Engineer: The target is UPF0122 protein D4A81_06075 from Eubacteriales.

Target sequence: MENNDIEKYINQGILYDFYGKLLTGHQQRIYEDVVFNDLSLSEIAENEGISRQGVSDLIKRCNKSLVSYEEKLGLIKKFDETKSYVKEIQKIVKIYQDTKNEELISKIEELSFKILDV

Starting minibinder: SRRRERRERREIALLFLILFLGQEAAKAKDKEERREYLLLLLELYINLKNSDDDNPRYPAYRDFIAFIILKFADDDDPDIVEIIKENQ

Folding the sequences together gives this model.
Amino acid sequence: MENNDIEKYINQGILYDFYGKLLTGHQQRIYEDVVFNDLSLSEIAENEGISRQGVSDLIKRCNKSLVSYEEKLGLIKKFDETKSYVKEIQKIVKIYQDTKNEELISKIEELSFKILDV
Amino acid sequence: SRRRERRERREIALLFLILFLGQEAAKAKDKEERREYLLLLLELYINLKNSDDDNPRYPAYRDFIAFIILKFADDDDPDIVEIIKENQ
Repeated sequence: MENNDIEKYINQGILYDFYGKLLTGHQQRIYEDVVFNDLSLSEIAENEGISRQGVSDLIKRCNKSLVSYEEKLGLIKKFDETKSYVKEIQKIVKIYQDTKNEELISKIEELSFKILDV
Repeated sequence: SRRRERRERREIALLFLILFLGQEAAKAKDKEERREYLLLLLELYINLKNSDDDNPRYPAYRDFIAFIILKFADDDDPDIVEIIKENQ
């Protein structure tokens, strides 16, 4: 099986799910179209007013950025270890949005330290 | 569903980005490294503000990013602070 090299690559979709918001809006739009929306490079190039090579080069640059963020931050690796803490934060954030109770910030900070200790 | 799972994963990843970029800014060895992480936090803030996603938690996430930026920015980052204050 030649899957050893493929298994060293974290899935494009997963990388984008974690780090896509660090890309520009232009990069996000094109990356979504290629990876999740099944548009051809020709369709995207036409829509964006750039060449097919320009789309391909942008995706290549985006992939390099996404990989480098995982090398620096390791968030995908940490994901399964911290899920329950993050889900609790999401619940408290919703209450904070409704009430603006500043004491909830302290609870979020406490849970954040638990995530960071993983 | 796969679409619900992807949406959930992306929101968890967003919270991770906010927390870990904030931690890296706090741990930065010098002003230039700290500013690098503050700029990534700012990019994240702007992308959330401009997002078509109507996630009800995004305003609170933007508030948390702004809090972190204002906590760690200093006199050498007045441009970042100005952008945050203009967009709150």

Analyst: The structures are computed, and every effect on binding is a prediction, not a measurement.

Engineer: What do the binder swaps R6Y and R57L do? Arg6 rests on target Asp17 and Phe36, and Arg57 on target Val93.

Analyst: Predicted binding is weaker, so the starting sequence remains the working design. Tyr6 keeps only Phe36, and Leu57 has no steady partner. Removing a positive charge beside Asp17 may contribute.

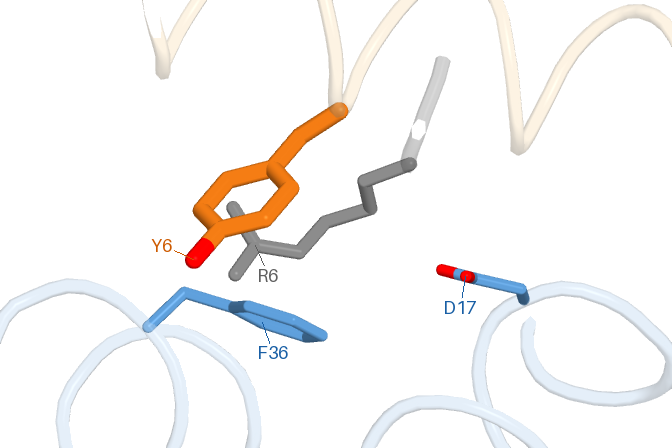
R6Y beside target Asp17 and Phe36, with the old side chain gray, the new one orange and target residues blue. In every panel, a dashed line is a polar contact in that particular model; the text counts only contacts that most of the models share.

Engineer: And R9K, R10K and P59L? Both arginines form salt bridges with target Asp17, Arg10 also pairs with target Glu32, and Pro59 grazes target Gln97.

Analyst: Predicted affinity decreases. Neither lysine keeps a salt bridge, and Leu59 makes no lasting contact. Since charge is conserved, arginine's reach and broad hydrogen-bonding tip may matter.

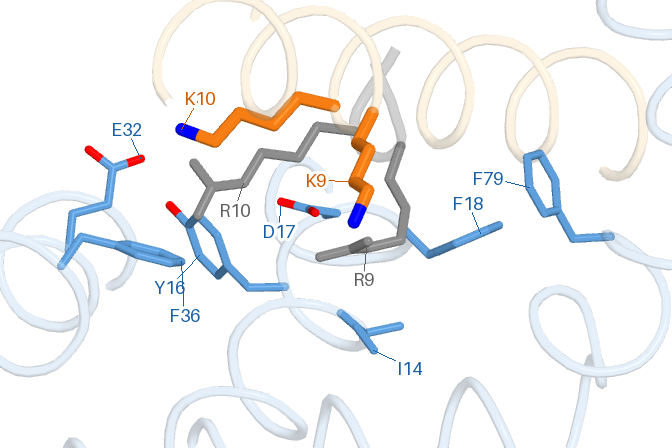
R9K and R10K near target Asp17, Phe18 and Glu32.

Engineer: What about R10N with L17W? Arg10 holds those bridges, while binder Leu17 sits against target Tyr19, Leu22 and Leu75.

Analyst: A large predicted loss, with no reliable placement of the binder. Lost charge pairing or crowding by tryptophan could be responsible.

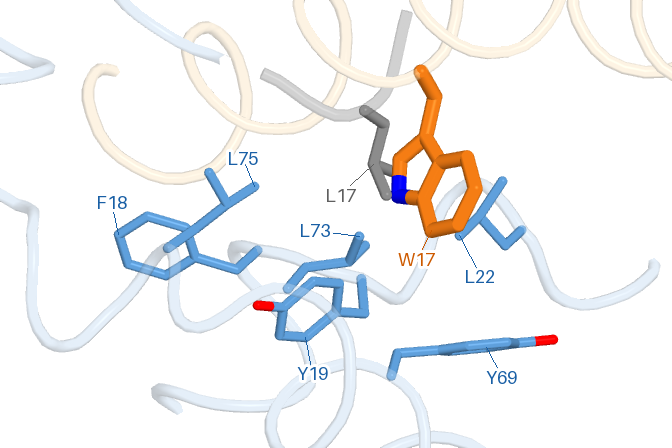
L17W among target Tyr19, Leu22 and Leu75.

Engineer: E11I and L48R? Glu11 only brushes target Gln90, and Leu48 target Lys21.

Analyst: Predicted binding weakens. Neither replacement engages the target steadily, and binder Leu15 and Phe16 each lose some packing. The swapped residues' own contacts explain little.

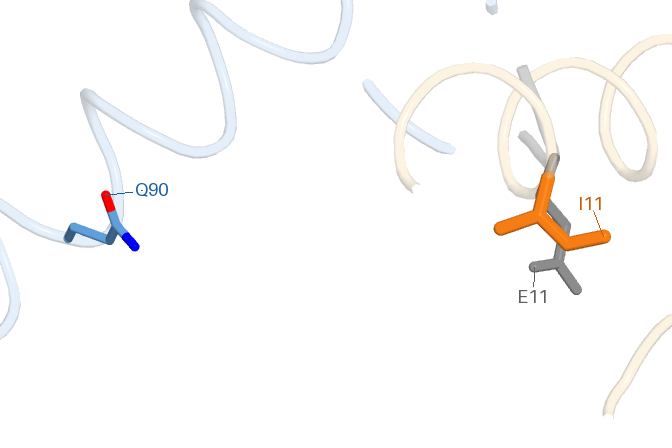
E11I beside target Gln90.

Engineer: How about L21Y and R57K? Binder Leu21 lightly touches target Leu22 and Leu73, and Arg57 lies on target Val93.

Analyst: Predicted affinity drops. The binding arrangement is uncertain, so contacts cannot tell us why.

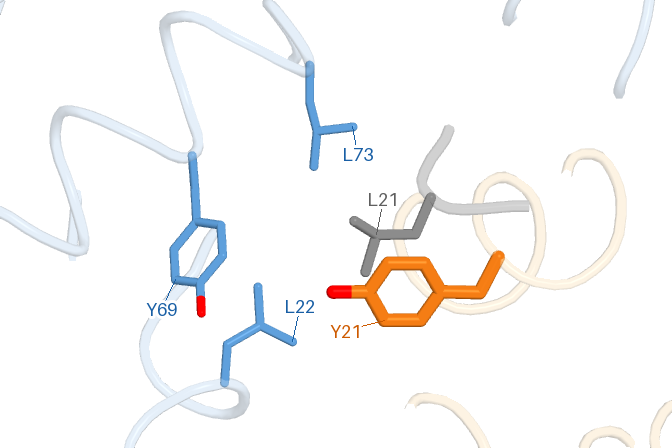
L21Y near target Leu22, Tyr69 and Leu73.

Engineer: R6Q with N47F? Arg6 meets target Asp17 and Phe36, while Asn47 hydrogen-bonds to the target backbone at Lys21 and Leu23.

Analyst: Predicted binding is much weaker, and no dependable pose emerges. Phenylalanine's side chain cannot make those hydrogen bonds, a plausible cost, though R6Q may share the blame.

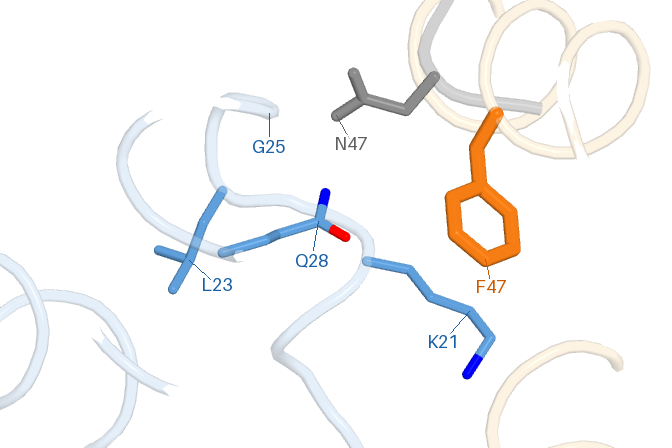
N47F beside target Lys21 and Leu23.

Engineer: What happens with L19Y, F20L and L44K? Leu19 contacts target Ser112, Phe20 spans target Leu75, Lys78, Ile115 and Leu116, and Leu44 meets target Lys21.

Analyst: Predicted affinity falls sharply, without a trustworthy pose. Shrinking Phe20 could leave a hydrophobic gap, and Lys44 could repel target Lys21.

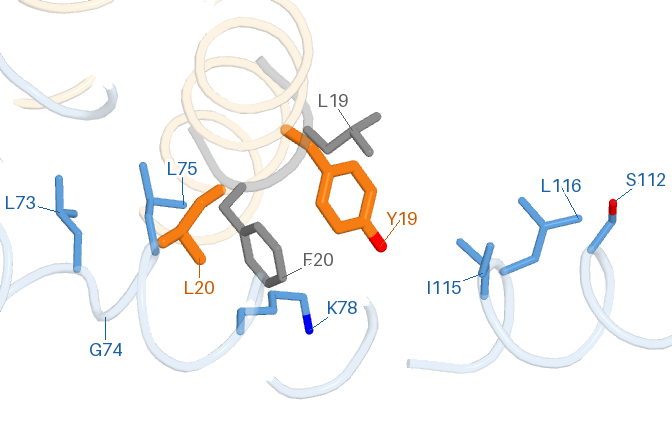
F20L and L19Y near target Leu75, Ser112, Ile115 and Leu116.

Engineer: F16W, L19M and L48D? Binder Phe16 nestles among target Leu75, Lys78, Phe79, Thr82 and Val86. Leu19 meets target Ser112, and Leu48 skims target Lys21.

Analyst: This variant brings a predicted loss. Trp16 merely grazes Leu75, and the other replacements lack steady contacts. Tryptophan may be too bulky here.

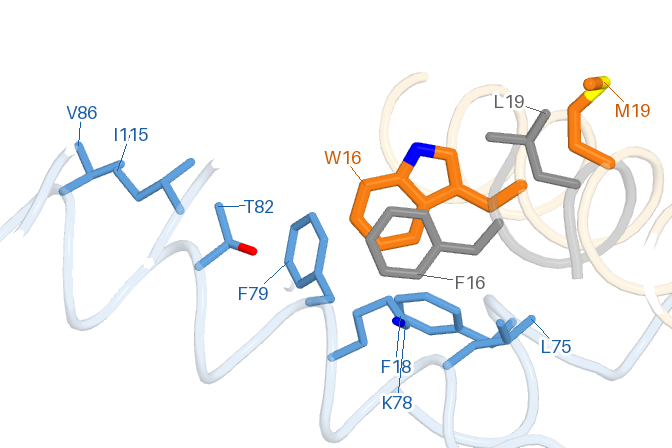
F16W and L19M near target Leu75, Phe79 and Ile115.

Engineer: And R10Q with L21R? Arg10 bridges to target Asp17 and Glu32, and binder Leu21 borders target Leu22 and Leu73.

Analyst: Predicted binding is far weaker, and the pose is unresolved. Glutamine cannot form salt bridges, and arginine would bring charge to a greasy patch; either might hurt.

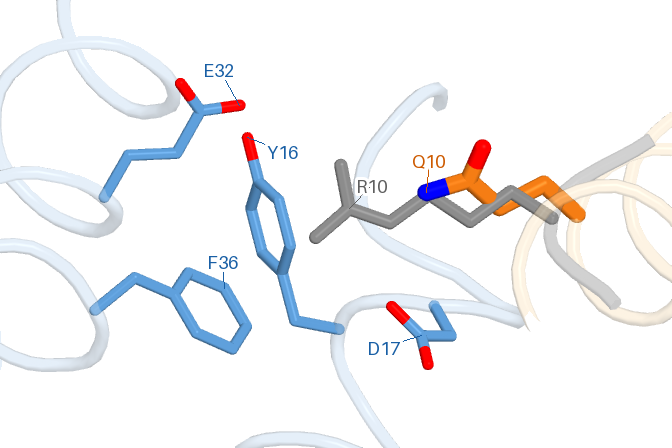
R10Q beside target Asp17 and Glu32.

Engineer: E8Y, F16I and S51W? Glu8 pairs with target Lys87, Phe16 covers the target patch around Phe79, and Ser51 brushes target Lys21.

Analyst: Predicted affinity is about unchanged, so the working design stays. Tyr8 grazes target Gln90, Ile16 keeps only target Val86, and Trp51 reaches target Gln28. The added packing may offset what is lost.

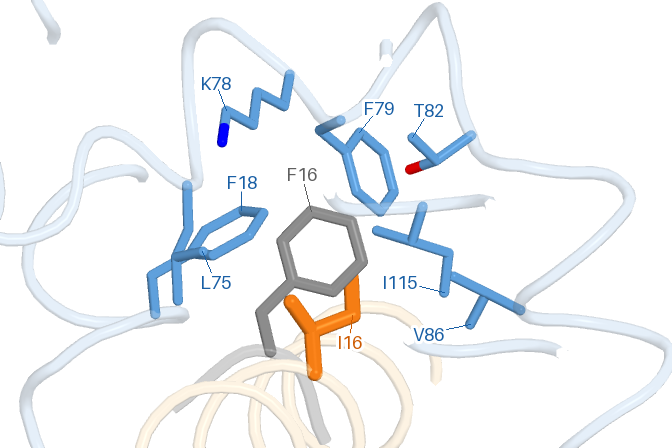
F16I among target Leu75, Phe79 and Val86.

Engineer: What of L40Y, E43R and L48Q? Leu40 rests on target Leu22, Glu43 skims target Leu22 through Thr24, and Leu48 just reaches target Lys21.

Analyst: There is no clear predicted gain or loss, and nothing carries forward. Tyr40 and Arg43 both engage target Leu22 and Tyr69, while Gln48 stays marginal. Binder Phe20 loses target Ile115 and Leu116, perhaps cancelling any benefit.

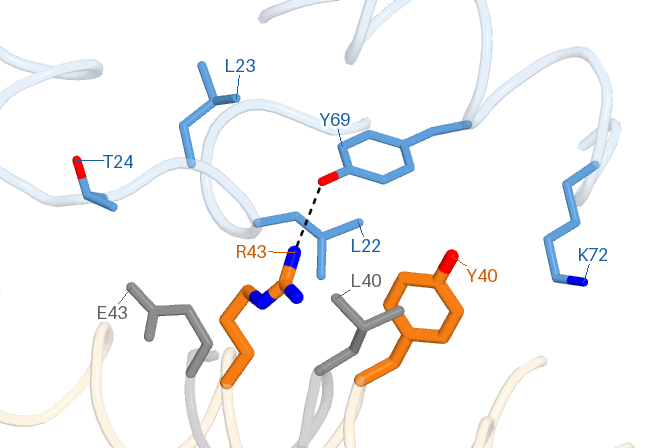
L40Y and E43R beside target Leu22 and Tyr69.

Engineer: Q23E and E43T? Binder Gln23 lies against target Leu116, and Glu43 has that faint contact around target Leu22.

Analyst: Predicted binding is stronger, and this becomes the working design. Glu23 keeps Leu116, while Thr43 and binder Leu44 now settle against Leu22, though binder Asp63 loses its bridge to target Lys100. A small, uncharged threonine may suit the leucine surface, but neither swap is isolated.

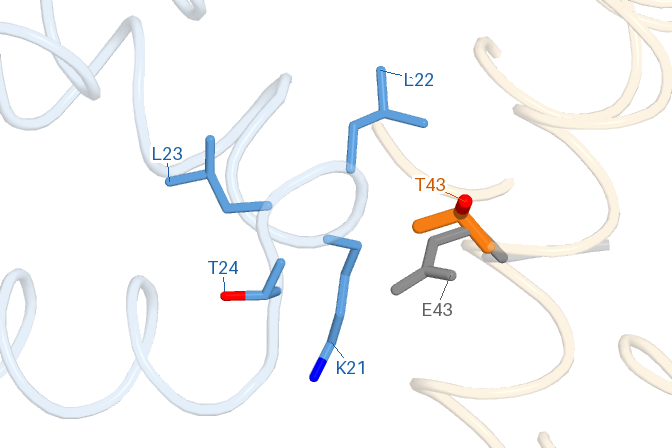
E43T near target Leu22, Leu23 and Thr24.

Engineer: R10N, F16Y and S51E? Arg10 pairs with target Asp17 and Glu32, Phe16 contacts target Leu75, Phe79, Thr82 and Val86, and Ser51 grazes target Lys21.

Analyst: Predicted affinity decreases. The binder shifts, Asn10 loses the bridges, and Tyr16 retains only Phe79. A new salt bridge from Glu51 to Lys21 apparently cannot compensate.

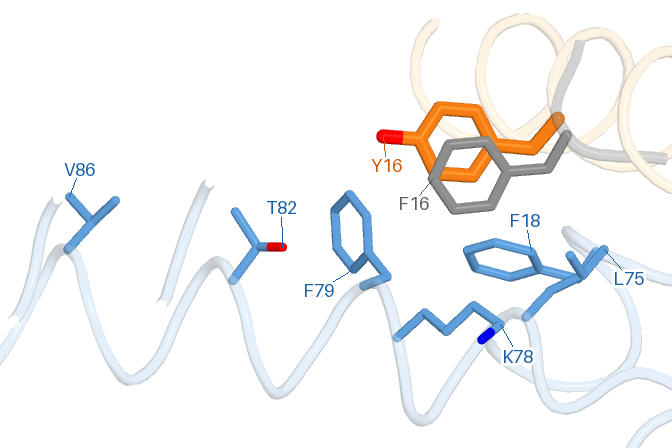
F16Y among target Leu75, Phe79 and Thr82.

Engineer: R7L with F16L? Arg7 has no steady partner, and Phe16 occupies that same patch.

Analyst: A large predicted gain, and both swaps join the working design. Leu7 makes no lasting contact, while Leu16 touches target Leu75, Thr82 and Val86. Leucine may fit more easily than aromatic rings or isoleucine, which branches nearer the backbone. Still, the contacts don't explain a change this big, and R7L may contribute.

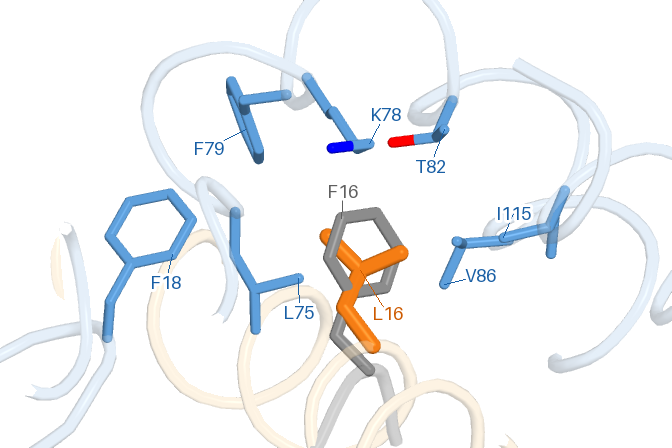
F16L among target Leu75, Thr82 and Val86.

Engineer: R9H and I12N? Arg9 now lies across target Ile14, Phe18 and Phe79 while bridging to Asp17. Ile12 meets target Phe79, Lys83 and Val86.

Analyst: Predicted binding becomes much weaker. His9 touches Asp17 and Phe79 without a salt bridge, and Asn12 disengages. Losing charge pairing and hydrophobic cover together is the likely cause.

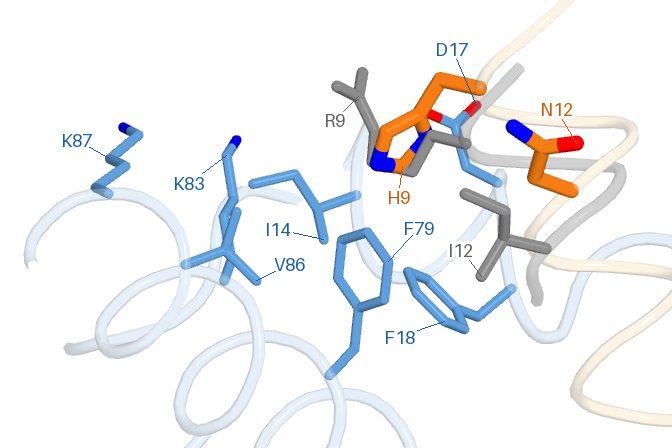
R9H and I12N near target Asp17, Phe79 and Val86.

Engineer: How do L19Q and L44V fare? Leu19 now contacts target Ile115, and Leu44 target Lys21 and Leu22.

Analyst: They give a predicted loss. Gln19 has no steady partner, Val44 keeps only Leu22, and the binder moves, losing packing at its Arg6 and Arg9. The leucines' nonpolar reach may help seat it.

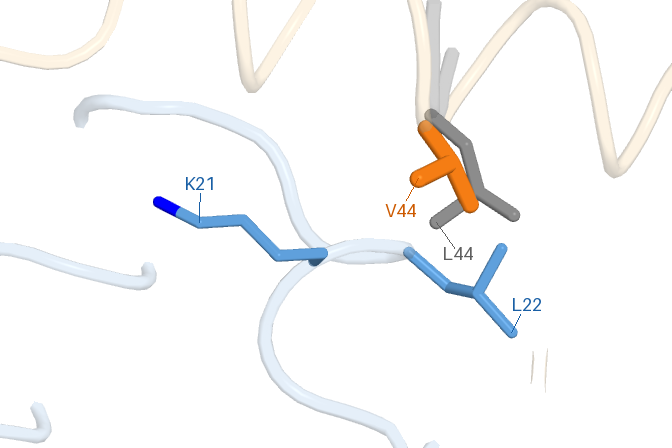
L44V beside target Lys21 and Leu22.

Engineer: E24R, L39Q and D77L? Glu24 brushes target Leu73, and the others have no regular target contact.

Analyst: Predicted affinity increases, so all three enter the working design. Arg24 rests on Leu73 and hydrogen-bonds to the backbone of target Lys72, which also gains a salt bridge from binder Glu36. Gln39 and Leu77 remain unengaged, making Arg24 the likeliest contributor, though it is not isolated.

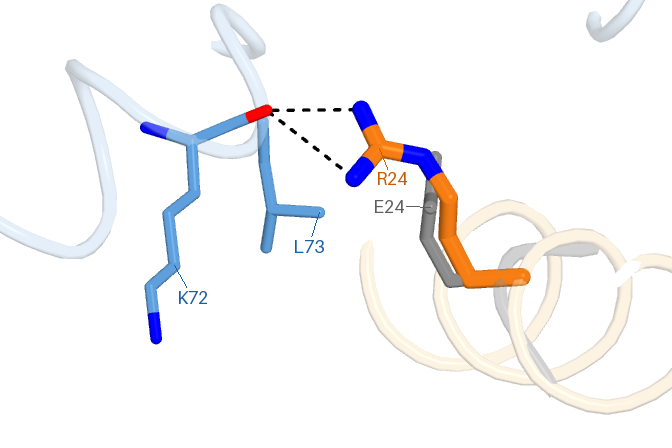
E24R beside target Lys72 and Leu73.

Engineer: L15W with R24W? Leu15 sits on target Val86 and Gln90, and Arg24 has the contacts you just described.

Analyst: The predicted loss is large. Trp15 reaches target Val86, Ile89, Val93 and Ile108, but binder Glu11 loses its hydrogen bond to Gln90. Trp24 keeps target Leu73 without the backbone bond. Extra bulk seems a poor trade for those polar links.

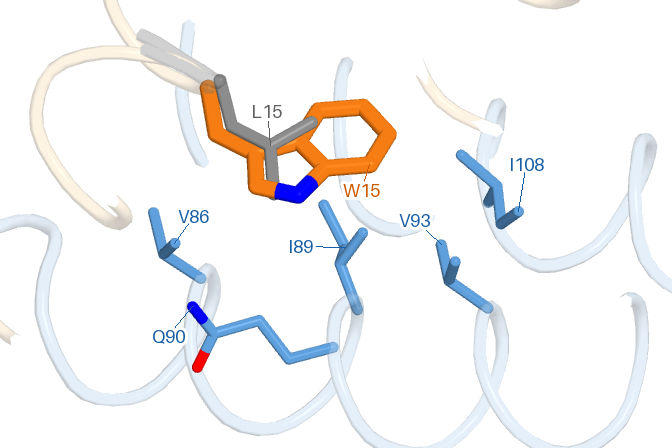
L15W among target Val86, Ile89, Gln90 and Val93.

Engineer: R6H, L15H and L17I? Arg6 contacts target Asp17 and Phe36, Leu15 target Val86 and Gln90, and binder Leu17 target Tyr19, Leu22 and Leu75.

Analyst: Predicted affinity decreases steeply. The pose changes, and although His6 hydrogen-bonds to Asp17, His15 disengages and Ile17 loses Leu22. Poorer hydrophobic packing probably outweighs the new bond.

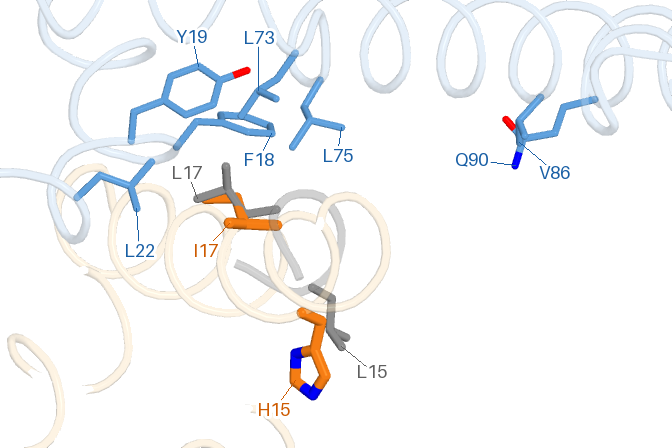
L17I and L15H near target Tyr19, Leu22, Leu75 and Val86.

Engineer: Which design comes out best overall?

Analyst: The working design carrying R7L, F16L, Q23E, E24R, L39Q, E43T and D77L. Its predicted binding is far stronger than the start's, and its interface is modeled with confidence.

Final sequence: SRRRERLERREIALLLLILFLGERAAKAKDKEERREYLQLLLTLYINLKNSDDDNPRYPAYRDFIAFIILKFADDDLPDIVEIIKENQ

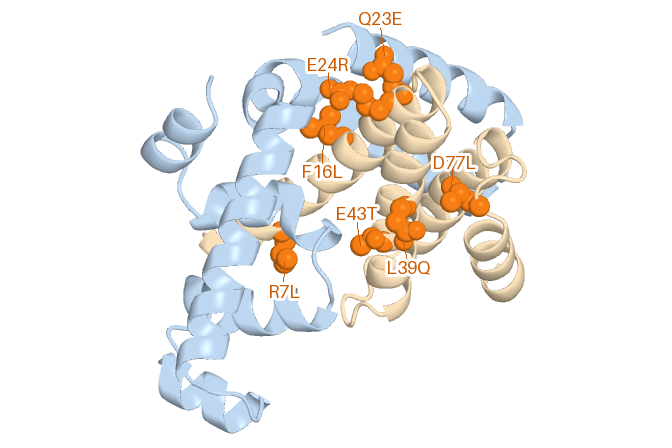
The final complex, with the target pale blue, the binder pale orange and side chains changed from the start as orange spheres.

Engineer: What does this target want from a binder?

Analyst: Every variant combines swaps, so single-position lessons are inferences. On the binder's first helix, the predictions favor arginines at 9 and 10, facing the acidic patch of target Asp17 and Glu32. They also favor a fitted hydrophobic face of binder Ile12, Leu15, Leu16, Leu17, Leu19 and Phe20, covering target Leu22, Leu75, Phe79, Val86 and Ile115, with Arg24 reaching the target backbone at Lys72.

On the second helix, they favor compact Thr43 and nonpolar Leu44 against target Leu22, with binder Asn47 hydrogen-bonding to the nearby backbone.

The predicted losses argue against replacing the arginines at 9 and 10, putting polar side chains at binder positions 12, 15 or 19, placing tryptophan at 15, 16 or 17, or giving up the backbone hydrogen bonds made by Arg24 and Asn47.